User: The target is DNA-binding protein HRm from Methylobacteriaceae: MTLVELELVLADRLGLDAQETSRVVRGALALVAERLATGEDVKLQGFGRFSASERPARRRKDPRDGRDLDVPARRAAVFRPSRLLRERLNKPEGR

The starting nanobody, numbered sequentially along its chain, is: QVQLVESGGGLVQPGRSLRLSCAASGYTVSTNPMAWYRQAPGKQRELVASILRNGSTLYADSVKGRFTISRDNGKNTVYLQMNSLKPEDTAVYYCNVFMKDYWGQGTQVTVSS

Predicted complex (target, then binder):
Amino acid sequence: MTLVELELVLADRLGLDAQETSRVVRGALALVAERLATGEDVKLQGFGRFSASERPARRRKDPRDGRDLDVPARRAAVFRPSRLLRERLNKPEGR
Amino acid sequence: QVQLVESGGGLVQPGRSLRLSCAASGYTVSTNPMAWYRQAPGKQRELVASILRNGSTLYADSVKGRFTISRDNGKNTVYLQMNSLKPEDTAVYYCNVFMKDYWGQGTQVTVSS
Repeated sequence: MTLVELELVLADRLGLDAQETSRVVRGALALVAERLATGEDVKLQGFGRFSASERPARRRKDPRDGRDLDVPARRAAVFRPSRLLRERLNKPEGR
Repeated sequence: QVQLVESGGGLVQPGRSLRLSCAASGYTVSTNPMAWYRQAPGKQRELVASILRNGSTLYADSVKGRFTISRDNGKNTVYLQMNSLKPEDTAVYYCNVFMKDYWGQGTQVTVSS
């Protein structure tokens, strides 16, 4: 399911305008991204928590030729599902 | 049981227009979300335009302002009006119920100088 497909399913289910629904969904995702970029977690009760995890700079060897590789410090987005979401993933379809 | 028959494709010059038709049977276009998709050679099928039950529409950015989806409930038919056609619009075009796996043969659109 792509972002556009999600927006269309949501707009159709709720009887909403498709373009307004698209703006709302993308606005919500942009807010999540903005909070993560400032180091803030986003906890969506019943769904999960988004956070930014830091990866320190490091040097490693290429195993093929022994060349030094510099891996810069970076941040990665991490999603931790809620207990409720994990339970839903393990239920039979259509319950 | 559901049949969707696309037509109206062809070979046209850049800047020209085409109108695609999708005749539906075993399925009611007025009470279901309908969409047009396209697949170019070597690419995955992509959503081009959609019309929801409430009549609202959404378009891919690449076709916005040039393509218009509409429906005629009396004929149980969905249309795609394609204006200002470009070579990158070359693809097989499919209509479908949004998010369903009912794929017909499609209709070929070729835009070439």

Model: Every structure and binding outcome here comes from computation, not measurement.

User: The binder's Leu58, in CDR2, packs against target Leu8, Ala18 and Gln19. Does L58S bind more tightly or more loosely?

Model: More tightly, by prediction, so this variant becomes the parent sequence. Ser58 only grazes those residues, and binder Ser50 and Leu52 stop packing on Leu8. These contacts do not explain the gain.

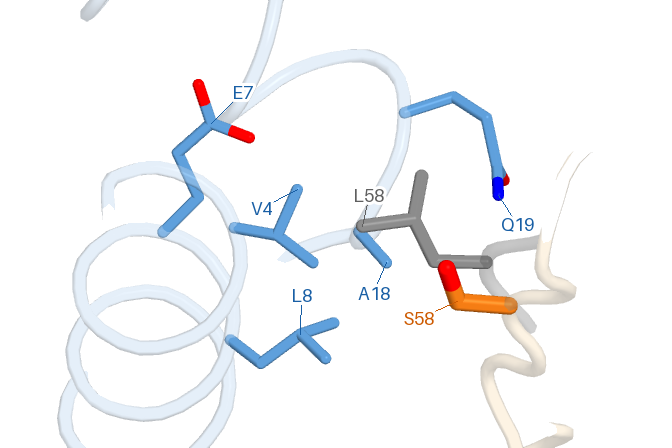
L58S near target Leu8, Ala18 and Gln19, with the old side chain gray, the new one orange and target residues blue. Each close-up shows one of several predicted models, with close polar atoms joined by dashes; some don't hold up in repeat predictions, and the text doesn't count them.

User: Next door, Thr57 hydrogen-bonds through its backbone to target Gln19. Is T57V enhancing, neutral or detrimental?

Model: Neutral in the model, so the parent stays. Val57 only brushes Ala18 and Gln19, while binder Met99 gains contact with target Val9. The threonine hydroxyl seems dispensable.

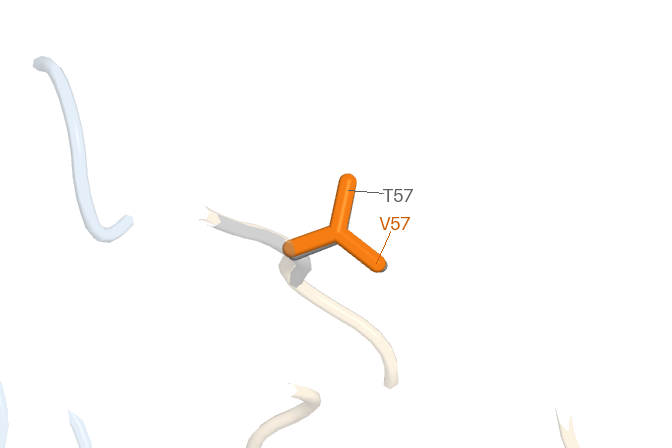
T57V, with no target residue close enough to be drawn.

User: Pro33 in CDR1 rests against target Asp12. Can P33A be regarded as beneficial?

Model: No, it is predicted to be inconsequential and is not kept. Ala33 scarcely reaches Asp12, and binder Tyr37 gains a hydrogen bond to target Glu5. The proline's packing apparently matters little.

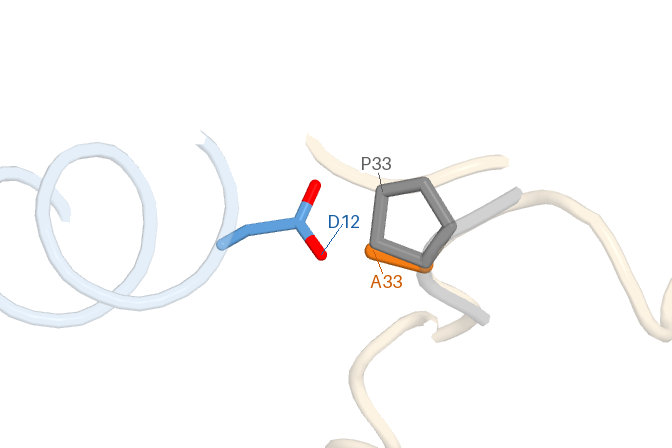
P33A beside target Asp12.

User: Arg53 in CDR2 holds target Asp12 through packing, a salt bridge and hydrogen bonds. Is R53K deleterious?

Model: Yes, it is predicted to be, and the parent stands. Lysine keeps the salt bridge, the packing and the bond from its own backbone, but loses the bond to Asp12's backbone. Arginine's branched guanidinium probably offers more than charge alone.

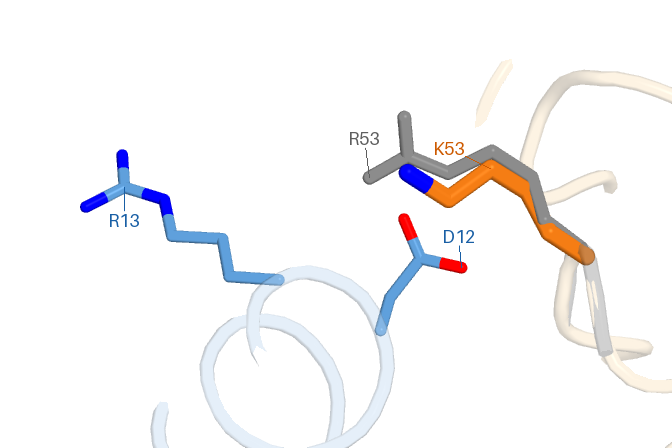
R53K with target Asp12 and Arg13.

User: Thr57 bonds to target Gln19, and Ser58 grazes Leu8, Ala18 and Gln19. Is binding gained or reduced with T57V plus S58F?

Model: Gained, the prediction says, and both mutations enter the parent sequence. Val57 keeps the backbone bond, while Phe58 packs on Val4 and Leu8. Since T57V alone is neutral, the likely cause is the aromatic ring covering this hydrophobic patch of the target helix.

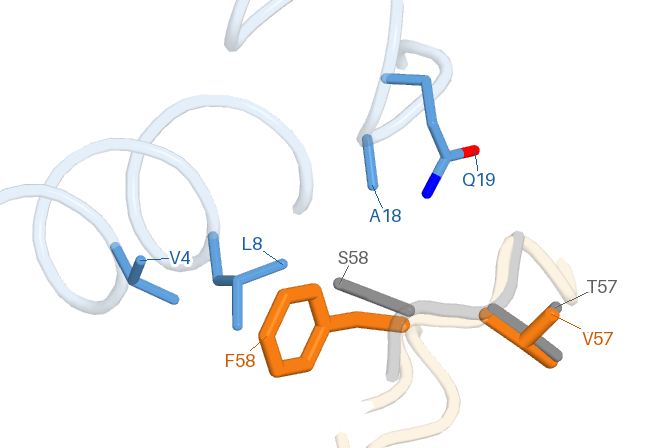
T57V and S58F near target Val4, Leu8, Ala18 and Gln19.

User: Ser56 hydrogen-bonds to target Asp17 and the Ala18 backbone, while Phe98 in CDR3 packs on Glu5, Leu8 and Val9. Is S56G with F98Y likely to be harmful?

Model: Yes, likely harmful, so neither is kept. Gly56 has no stable contact, Tyr98 loses Glu5, and binder Arg53 and Asn54 lose their bonds to the target backbone. Removing the serine may loosen CDR2, but the two effects cannot be separated.

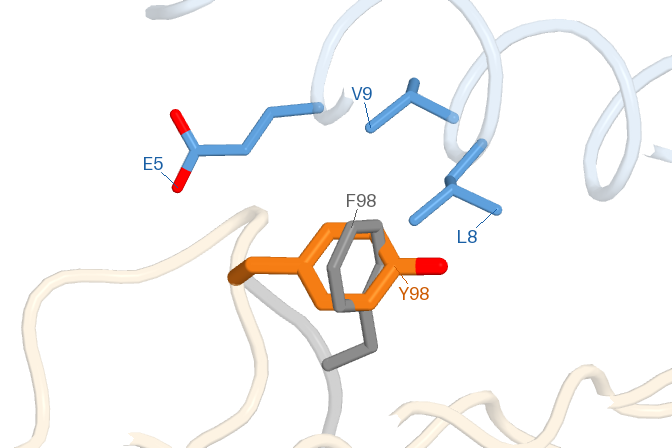
F98Y with target Glu5, Leu8 and Val9.

User: Ser50 in CDR2 just reaches target Leu8, and Ser56 bonds to Asp17 and Ala18. Does S50G with S56P bind more tightly or more loosely?

Model: Far more loosely, by prediction, and the pair is dropped. No reliable binding arrangement emerges. Proline lacks both a hydroxyl and a backbone NH, which could cost those bonds, though Gly50 may contribute.

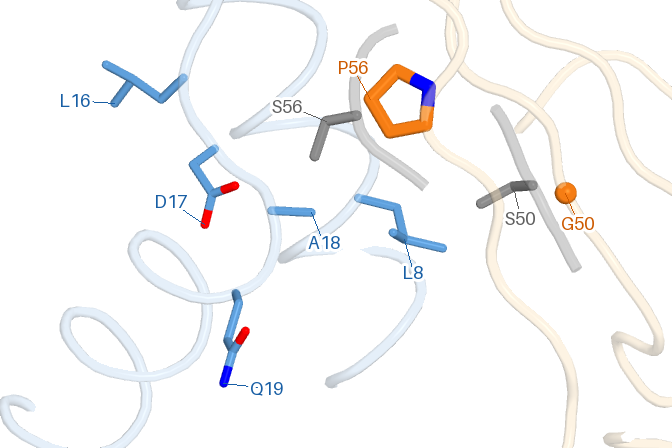
S50G and S56P near target Leu8, Asp17 and Ala18.

User: In CDR2, Leu52 packs on target Ala11 and Asp12, and Asn54 bonds to the backbone of Gly15 and Leu16. How would you classify L52Q with N54Y?

Model: Strongly detrimental in the model, so the parent stays. The binder's placement becomes uncertain. Plausibly glutamine is too polar for leucine's spot, or tyrosine cannot reproduce asparagine's bonds.

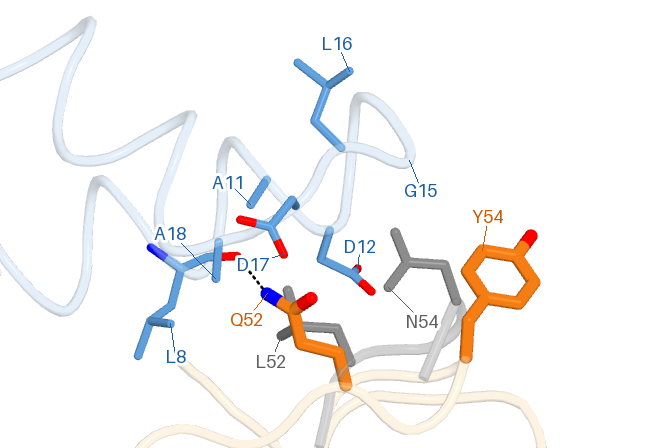
L52Q and N54Y near target Ala11, Asp12, Gly15 and Leu16.

User: Can N54L alone, replacing the asparagine that bonds to Gly15 and Leu16, be regarded as beneficial?

Model: No, it is predicted to be detrimental and is discarded. Leu54 packs on Gly15 but makes neither bond. The two residues are similar in size, so this target loop probably needs a polar partner for its backbone.

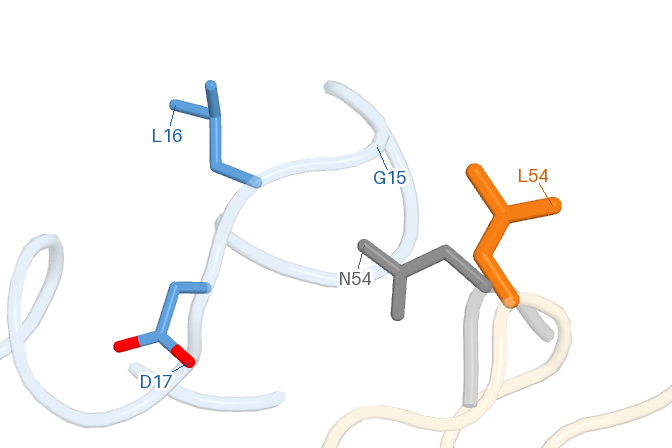
N54L beside target Gly15, Leu16 and Asp17.

User: Phe58 covers target Val4 and Leu8, and Met99 in CDR3 packs on Glu5 and Val9. Is F58L with M99L deleterious?

Model: Yes, computed binding weakens, and the parent stands. Leu58 keeps only Leu8 and Leu99 only Val9, although the binder's framework Leu47 picks up Val4. Both leucines seem to reach less of the helix, and either could be responsible.

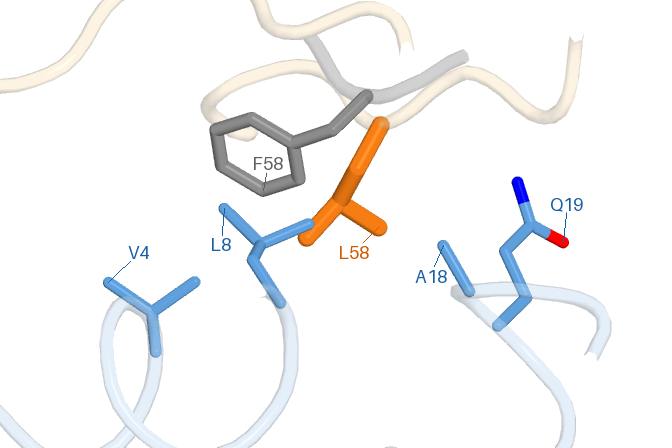
F58L near target Val4, Leu8, Ala18 and Gln19.

User: Ser50 grazes target Leu8, and Leu52 lies against Ala11 and Asp12. Is binding gained or reduced with S50L plus L52R?

Model: Sharply reduced, by prediction, so both are rejected. The model finds no convincing complex. Two larger side chains may crowd the helix, and arginine may bury a charge despite having Asp12 nearby.

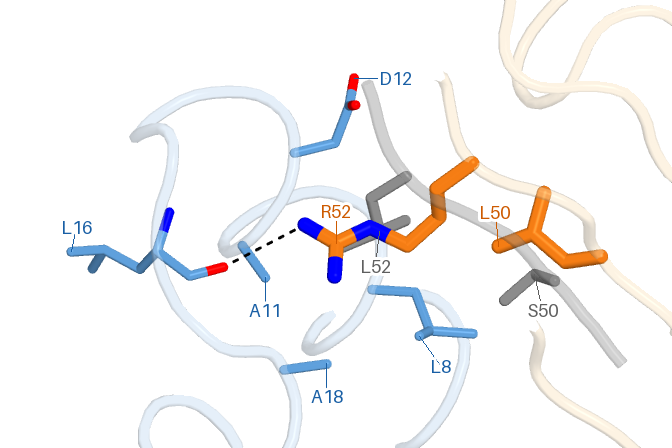
S50L and L52R near target Leu8, Ala11 and Asp12.

User: Leu52 contacts target Ala11 and Asp12, and Phe98 contacts Glu5, Leu8 and Val9. Is L52Y with F98Y likely to be harmful?

Model: Yes, likely very harmful, and the parent is unchanged. No dependable arrangement appears. The earlier variant containing F98Y still docks, which casts suspicion on Tyr52 without isolating it.

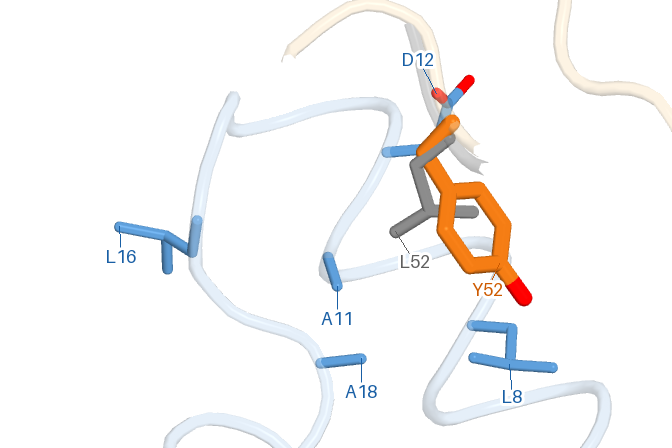
L52Y, overlaid on the earlier design's pose, near target Leu8, Ala11 and Asp12.

User: Take Leu52, against target Ala11 and Asp12, and Ser56, bonded to Asp17 and Ala18. Does L52A with S56H bind more tightly or more loosely?

Model: Much more loosely in the prediction, so neither carries forward. The docking is too uncertain to show contacts. Alanine may leave a gap, while histidine may not fit where serine bonds.

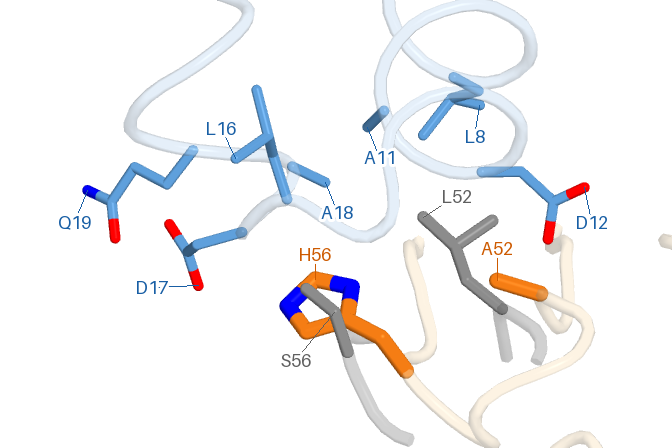
L52A and S56H near target Ala11, Asp12, Asp17 and Ala18.

User: Pro33 touches target Asp12, and Met99 touches Glu5 and Val9. Is P33A with M99G enhancing, neutral or detrimental?

Model: Detrimental in the model, and the parent stays. Ala33 skims Asp12, and Gly99 skims Val9 and Arg13. Binder Tyr37 gains packing on Glu5, but Asn54 loses its Gly15 bond and Ser56 its bonds to Asp17 and Ala18. P33A alone is neutral in an earlier parent, so losing the methionine is the likelier cause.

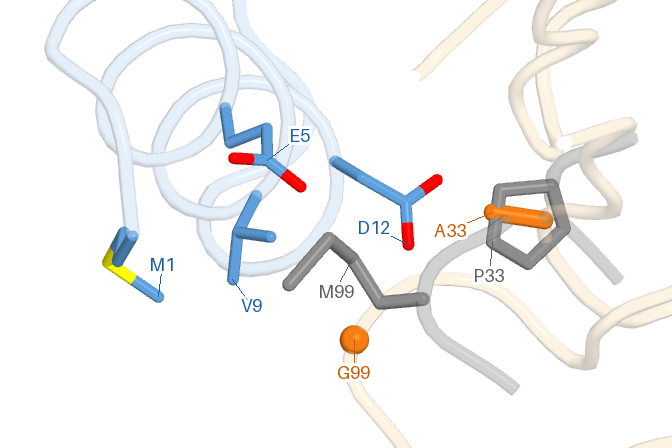
P33A and M99G near target Met1, Glu5, Val9 and Asp12.

User: Pro33 packs on target Asp12, while Ser50 hardly meets Leu8. Can P33A with S50V be regarded as beneficial?

Model: Yes, it is predicted to be beneficial, and this variant becomes the parent sequence. Ala33 makes little contact with Asp12, but Val50 now packs on Leu8. Given the neutral result for P33A, the gain probably comes from a compact hydrophobic group replacing serine's hydroxyl beside that leucine.

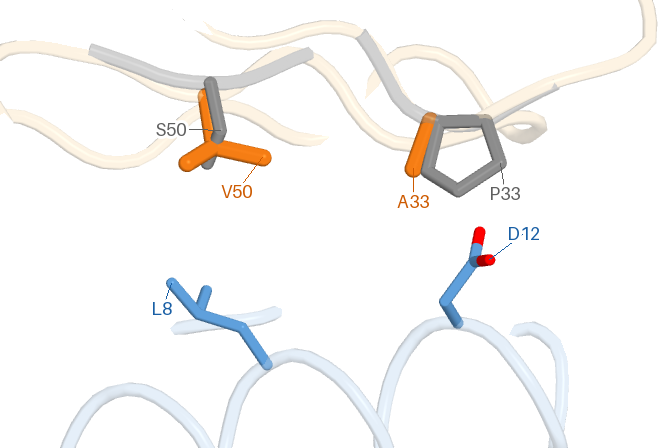
P33A and S50V with target Leu8 and Asp12.

User: Leu52 sits on target Ala11 and Asp12, and Phe58 on Val4 and Leu8. Is L52F with F58L deleterious?

Model: Yes, severely so by prediction, and it is set aside. No trustworthy complex forms. Leu58 allows docking in earlier designs, so a poor fit of Phe52 is the stronger suspect.

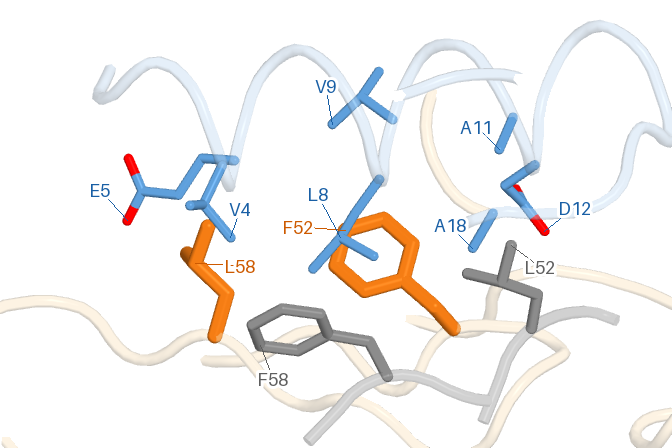
L52F and F58L near target Val4, Leu8, Ala11 and Asp12.

User: Ala33 brushes target Asp12, and Phe98 packs on Glu5, Leu8 and Val9. Is binding gained or reduced with A33K plus F98V?

Model: Greatly reduced in the model, so the parent stands. Lys33 packs on Asp12 and forms a salt bridge, but Val98 merely grazes Val9. The lost aromatic packing probably outweighs the new charge pair, though lysine is not tested alone.

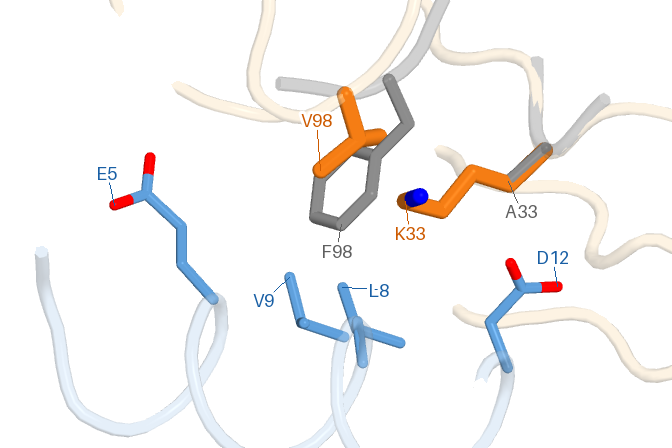
A33K and F98V near target Glu5, Leu8, Val9 and Asp12.

User: Val50 packs on target Leu8, and Leu52 on Ala11 and Asp12. Is V50F with L52W likely to be harmful?

Model: Yes, likely very harmful, and neither is kept. The binder has no well-defined placement, perhaps because two large rings cannot fit against the helix.

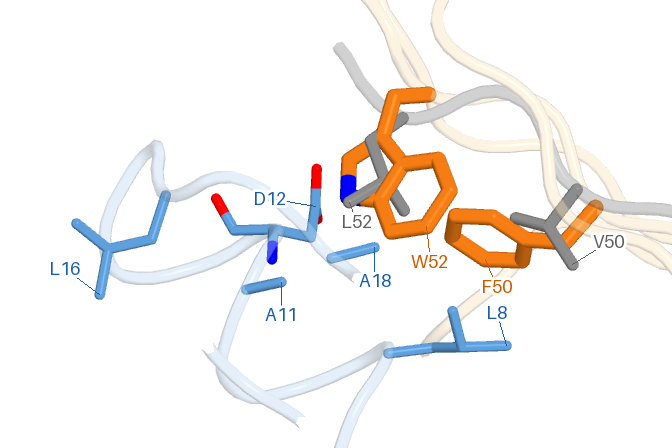
V50F and L52W near target Leu8, Ala11 and Asp12.

User: Which design is best overall, and what does this target want?

Model: The best carries P33A, S50V, T57V and L58F relative to the start: QVQLVESGGGLVQPGRSLRLSCAASGYTVSTNAMAWYRQAPGKQRELVAVILRNGSVFYADSVKGRFTISRDNGKNTVYLQMNSLKPEDTAVYYCNVFMKDYWGQGTQVTVSS

It is predicted to bind far better than the starting nanobody, with moderate confidence in the interface.

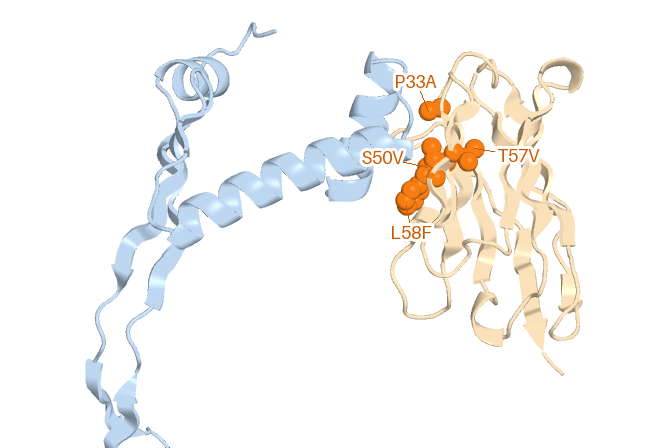
The final complex, with the target pale blue, the binder pale orange and the changed side chains as orange spheres.

The predictions favor hydrophobic cover for target Val4, Leu8 and Val9: a compact valine at binder position 50, phenylalanines at 58 and 98, and a long methionine at 99. They favor polar partners for Asp12 and the following loop: Arg53 for Asp12, Asn54 for the Gly15 and Leu16 backbone, and Ser56 for Asp17 and Ala18. Positions 33 and 57 tolerate the small substitutions tried.

Leu52, against Ala11 and Asp12, looks best left alone. Every variant replacing it, whether with a smaller, polar or aromatic residue, is predicted to fare far worse, though each carries a second mutation. The predictions also argue against crowding position 50, shortening the CDR3 side chains and giving up CDR2's hydrogen bonds to the target backbone.